The target was the bacterial large ribosomal subunit protein uL23.

Target sequence: MSKLAQDIIIRPIISEASMDGMADRKYSFEVAKDANKIEIANAVEKLFNVKVKKVNTVNCKGKLRRYGMYQGYTSSWKKAIVTLTADSKTIEFFDGLM

Starting nanobody, numbered sequentially rather than by an antibody scheme: EVQLVESGGGLVQPGRSLTLSCAASGFTVKGALMGWYRQAPGKQRELVAAITDTSTAYADSVKGRFTISRDNAKNSIYLQMNSLRPEDTALYYCAALVFTGGAKTYWGQGTQVTVSS

Every structure and outcome here reflects a prediction of the interface, not a laboratory measurement.

T54H, in the binder's CDR2, had a neutral influence on predicted binding. T54 had made no lasting contact with the target, whereas the histidine rested against target R11, and binder F99 also picked up target P12. The added contacts brought no clear benefit, so the starting design remained the template, the best design so far on which each new variant was built.

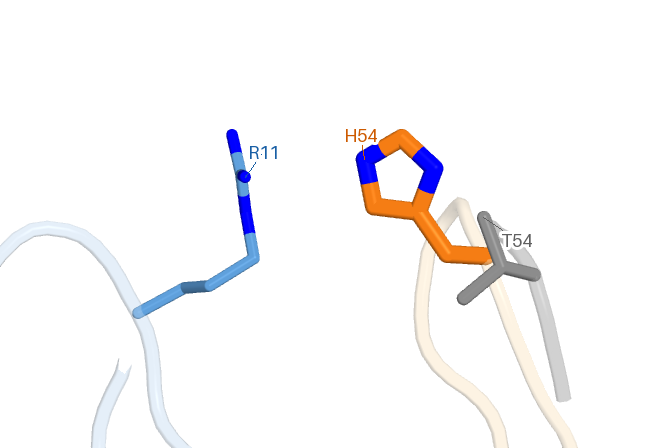
T54H beside target R11, with the old side chain in gray, the new one in orange and the target in blue. Each close-up shows one of several predicted models, with close polar atoms joined by dashes; only those that persist from model to model count as bonds in the text.

The next variant carried A95Y in CDR3, and predicted binding was diminished. The small alanine had sat against target F93. With tyrosine there, the binder could not be placed reliably, which left no new contacts to inspect. A plausible reading is that the space beside F93 was too tight for another aromatic ring.

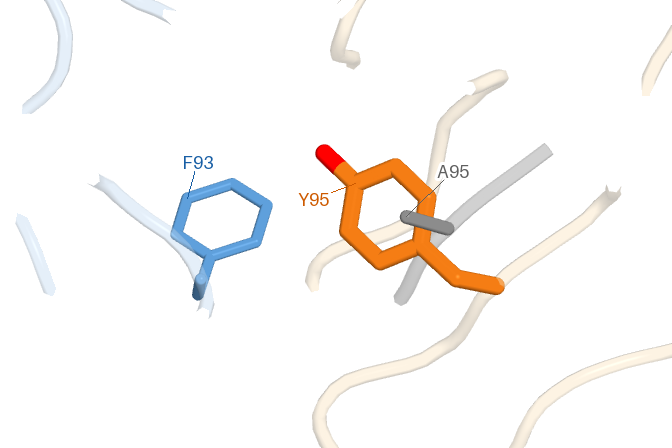
A95Y next to target F93.

The variant combining F99M and G102I in CDR3 was predicted to be a stronger binder than the template. F99 had lain against target I9 and F48. Methionine kept both and also reached target P12 and L47, perhaps because a flexible chain could follow this hydrophobic surface better than a rigid ring. I102 only brushed target K46 and L47, little more than the glycine had done, while the binder's own L47 gained target M19. Neither mutation was tested alone, and both entered the template.

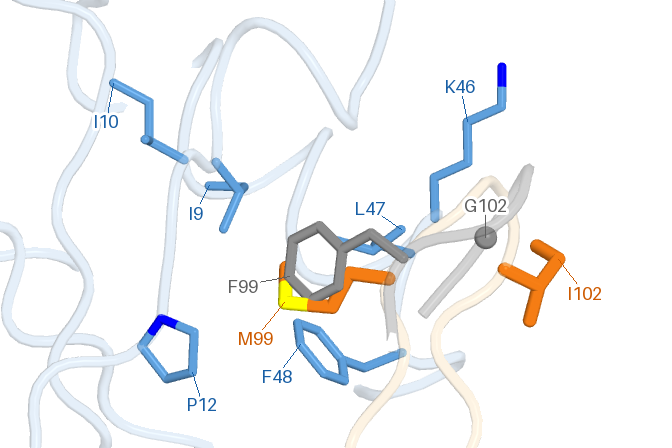
F99M and G102I with target I9, I10, P12, K46, L47 and F48.

In silico, pairing A95G with L97Y in CDR3 lowered affinity sharply. Binder A95 had touched target F93, and binder L97 had nestled among target F48, F93 and F94. The variant gave no trustworthy bound arrangement. Glycine removes a methyl group and loosens the backbone, while tyrosine brings bulk and a polar hydroxyl to an oily cluster, so either could have been responsible.

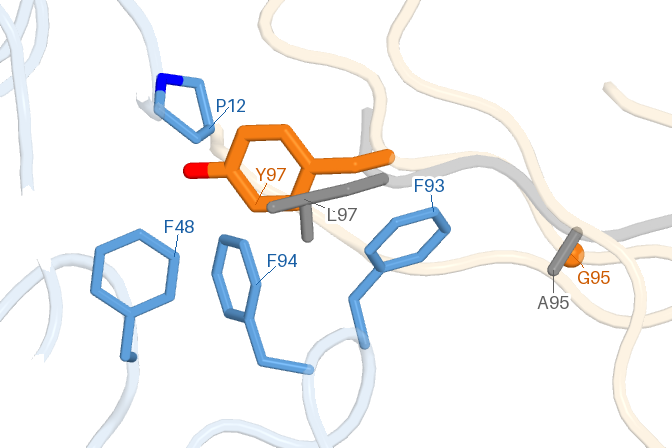
A95G and L97Y among target P12, F48, F93 and F94.

T52I, in CDR2, favored binding in the prediction. Both residues leaned on target I14, but isoleucine offers a wholly nonpolar surface, which probably suited that neighbor better. Nearby, binder D53 gained a salt bridge to target R11, and binder S55 lost its hydrogen bond to the I14 backbone. The benefit may therefore have come partly from the loop settling differently. I52 was carried forward.

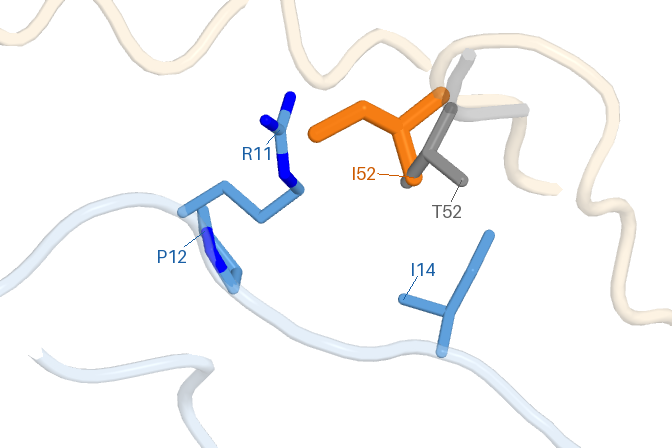
T52I with target R11, P12 and I14.

With L33I in CDR1, modelled binding was diminished. Leucine had spanned target P12, I14, F93 and F94, but isoleucine held only P12 and F93. Binder I52, A57 and M99 gained contacts, while binder Y37, A95 and T105 lost their packing against target G96, F93 and E92, respectively. Since leucine and isoleucine are the same size, branching closer to the backbone was the likely problem.

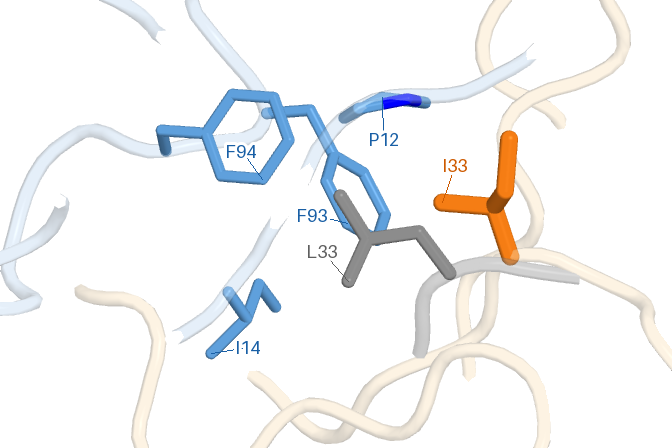
L33I facing target P12, I14, F93 and F94.

The variant with I52N and S55A in CDR2 was about level with the template in predicted binding. N52 kept the contact with target I14 and added a hydrogen bond to the backbone of target P12. A55 settled against I14, which the serine had only grazed. Meanwhile, binder L47 lost target L97, and binder A57 lost target M19. The gains and losses may have cancelled, and neither mutation was kept.

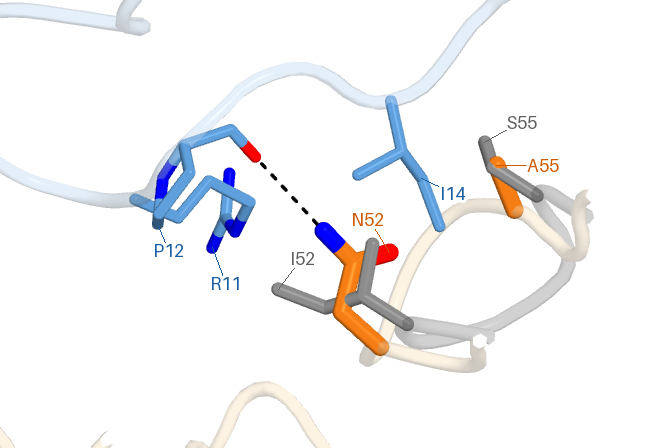
I52N and S55A near target R11, P12 and I14.

A57V, also in CDR2, raised the computed affinity. Alanine had reached only target M19, whereas valine touched target I14 and S15 as well. Its extra methyl groups seem to have filled available space beside the hydrophobic I14 and M19, with no contacts lost elsewhere. V57 joined the template.

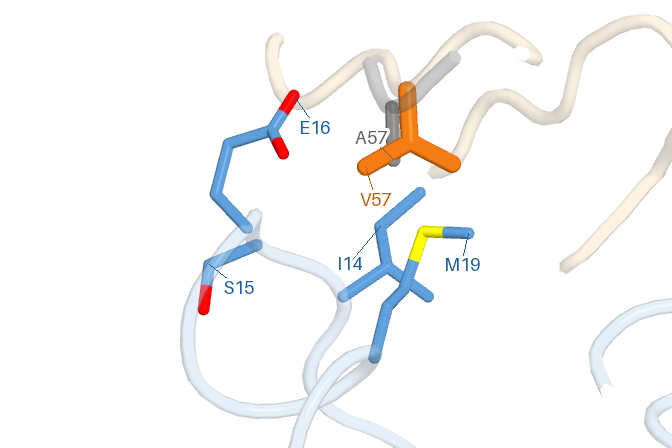
A57V alongside target I14, S15, E16 and M19.

Together, I52N in CDR2 and the reversion I102G in CDR3 disfavored predicted binding. I52 had been resting on target R11 and I14. Asparagine kept only I14, and the salt bridge from binder D53 to R11 disappeared. Position 102 went from skimming target K46 and L47 to skimming L47 alone. The losses around R11 offer a tempting explanation, but I52N had been tolerated alongside S55A, so the blame could not be assigned to it alone.

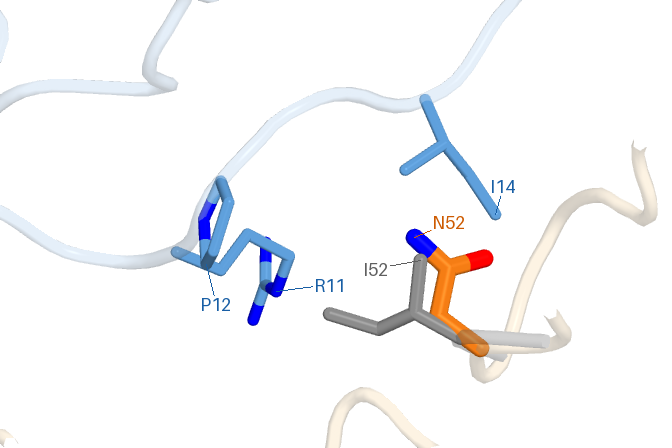
I52N with target R11, P12 and I14.

When L33Q in CDR1 was combined with V57W in CDR2, computed binding weakened. Glutamine retained target P12 but gave up the leucine's contacts with target I14, F93 and F94. Tryptophan kept target I14 and M19 but lost S15. A polar amide in such a hydrophobic patch seems the likelier cause, though this variant did not separate the mutations.

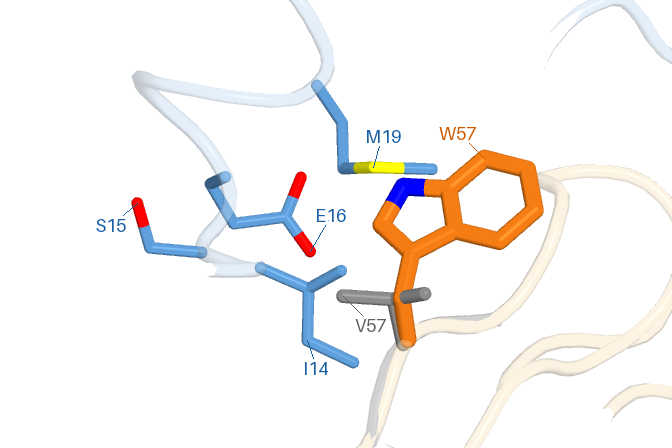
V57W beside target I14, S15, E16 and M19.

The V57Y variant was predicted to bind much like the template. Tyrosine stayed on target M19 but traded target I14 and S15 for target L97, and binder Y37 gained a hydrogen bond to the backbone of target G96. Position 57 apparently had room for a ring, which exchanged one set of neighbors for another without a net advantage. Valine stayed.

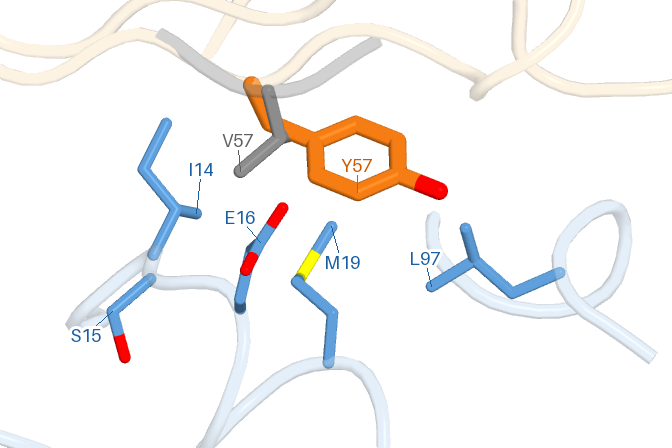
V57Y with target I14, S15, E16, M19 and L97.

In silico, G101A with T105D in CDR3 lowered affinity. Position 101 remained peripheral, with alanine grazing target Q6 in addition to target L47. D105 preserved the threonine's contacts with target E92 and F93, including the hydrogen bond to the F93 backbone, but placed a negative charge near the acidic E92. Binder W107 also lost its hydrogen bond to E92. Repulsion plausibly outweighed the new contacts of binder Y37 with target F93 and binder L97 with target F94, although a cost from G101A could not be excluded.

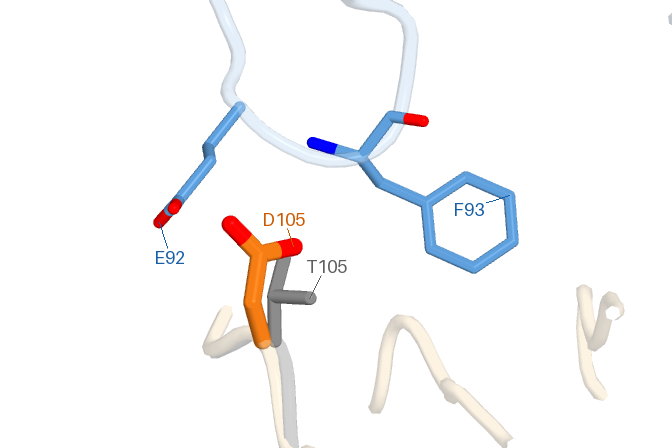
T105D next to target E92 and F93.

L33I, tried again on the template that now held V57, disfavored modelled binding. As before, isoleucine kept target P12 and F93 while letting go of I14 and F94. This time binder S55 also slipped off I14. Seeing the same result in a different background strengthened the case that leucine's shape mattered here.

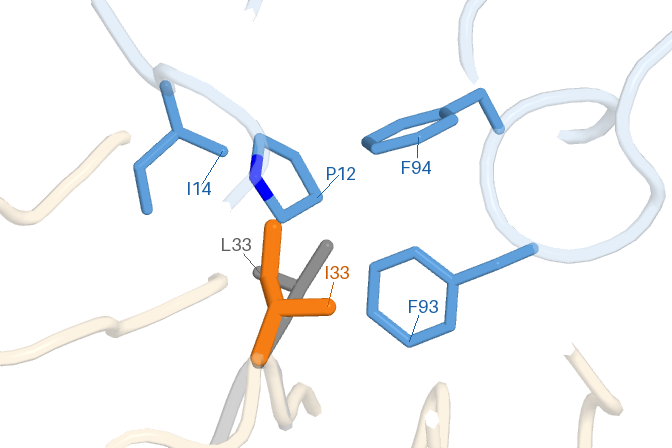
L33I in the V57 background, with target P12, I14, F93 and F94.

Next came L97V in the binder's CDR3, which greatly diminished predicted binding. Leucine had bridged target F48 and F93, but the shorter valine reached only F93. Binder M99 also lost target P12 and F48, and a new contact between binder Y37 and F93 did not make up for it. Shortening this one side chain appears to have loosened the neighboring stretch of the loop too.

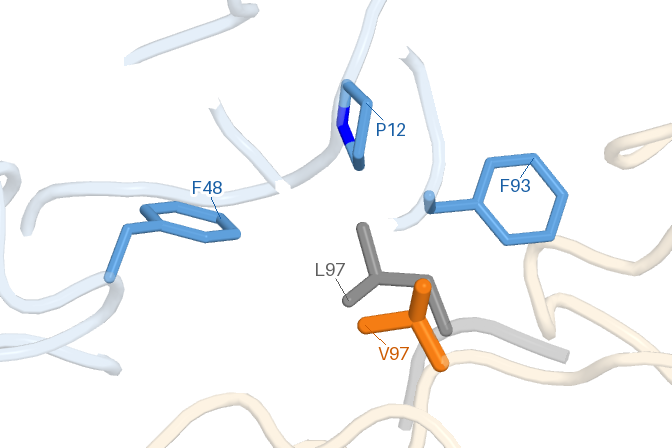
Binder L97V among target P12, F48 and F93.

The I102F variant was essentially no different from the template in expected binding. Isoleucine had lightly touched target K46 and L47, while phenylalanine lay more firmly against K46 alone. That fit a CDR3 position on the rim of the interface, where a larger hydrophobic group could be accommodated but added little. I102 was retained.

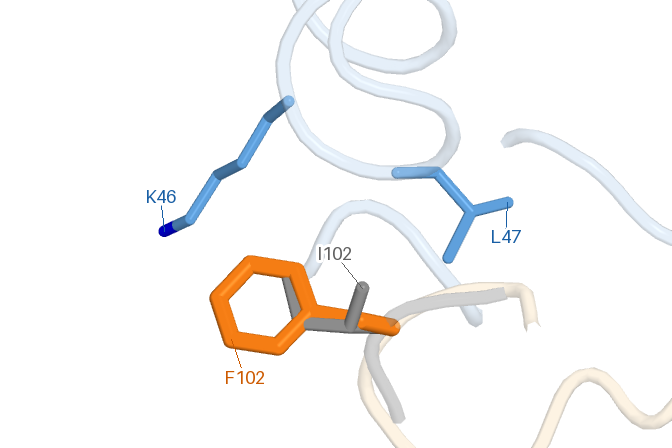
I102F near target K46 and L47.

L33F in CDR1 caused a large drop in computed affinity. The ring contacted target P12 and F93 but missed I14 and F94, both of which leucine had reached. In CDR2, binder S55 lost target I14 and binder V57 lost target S15. The bulky, rigid side chain may have pushed that loop away, another sign that being hydrophobic was not enough at position 33.

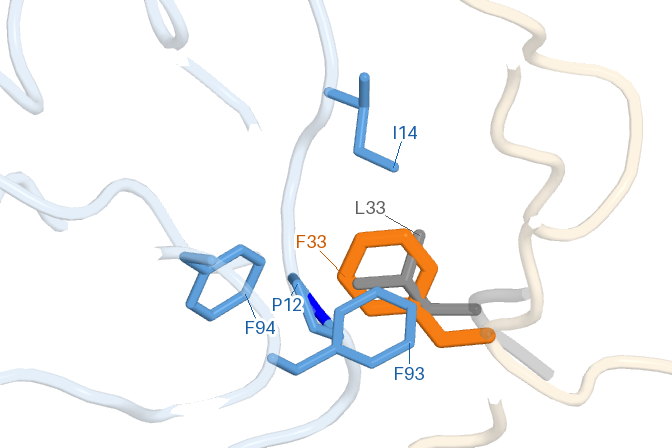
L33F facing target P12, I14, F93 and F94.

T56I in CDR2 together with G101E in CDR3 favored predicted binding. Position 56 only skimmed target I14, before and after. E101 brushed target Q6 and L47, where glycine had brushed just L47. These faint contacts did not explain the gain or show which mutation produced it. Both were kept.

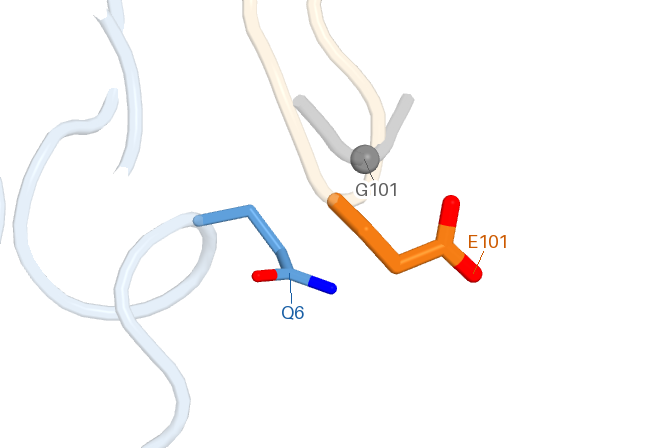
G101E near target Q6.

That variant was the best overall, carrying T52I, T56I, A57V, F99M, G101E and G102I. It was predicted to bind far better than the starting nanobody, with moderate confidence in the modelled interface.

Final sequence: EVQLVESGGGLVQPGRSLTLSCAASGFTVKGALMGWYRQAPGKQRELVAAIIDTSIVYADSVKGRFTISRDNAKNSIYLQMNSLRPEDTALYYCAALVMTEIAKTYWGQGTQVTVSS

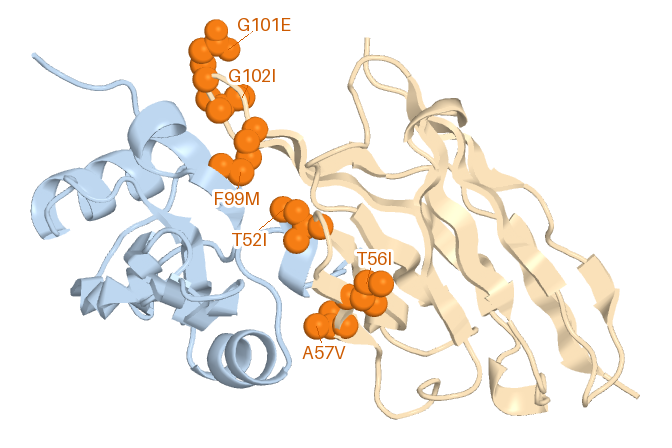
The final complex, with the target in pale blue, the binder in pale orange and the side chains that differ from the start as orange spheres.

Taken together, the predictions favored a binder that covered the hydrophobic surface around target P12, I14, F48, F93 and F94 with closely fitting, mostly aliphatic side chains. Leucine was preferred at binder positions 33 and 97, with a small alanine at 95. Around that core, isoleucine at 52 and valine at 57 each helped next to target I14. Methionine at 99 lay across target I9, P12 and F48, though its benefit was seen only together with I102, just as I56 and E101 were supported only as a pair.

Polar contacts framed this patch in the favored model. Binder D53 and K63 formed salt bridges with target R11 and E16, respectively. Binder Y37 and T105 hydrogen-bonded to the backbone of target F93, binder W107 to target E92, and the backbone of binder A103 to that of target L47.

The predictions argued against isoleucine or phenylalanine at binder position 33, a shorter side chain at 97 and a bulky one at 95. Paired mutations also cast doubt on a polar residue at 33, glycine at 95 with tyrosine at 97, and a negative charge at 105 beside target E92. Rings added singly at 54, 57 or 102 made little difference, so the predictions favored matching the shape of the hydrophobic core over adding bulk around its edge.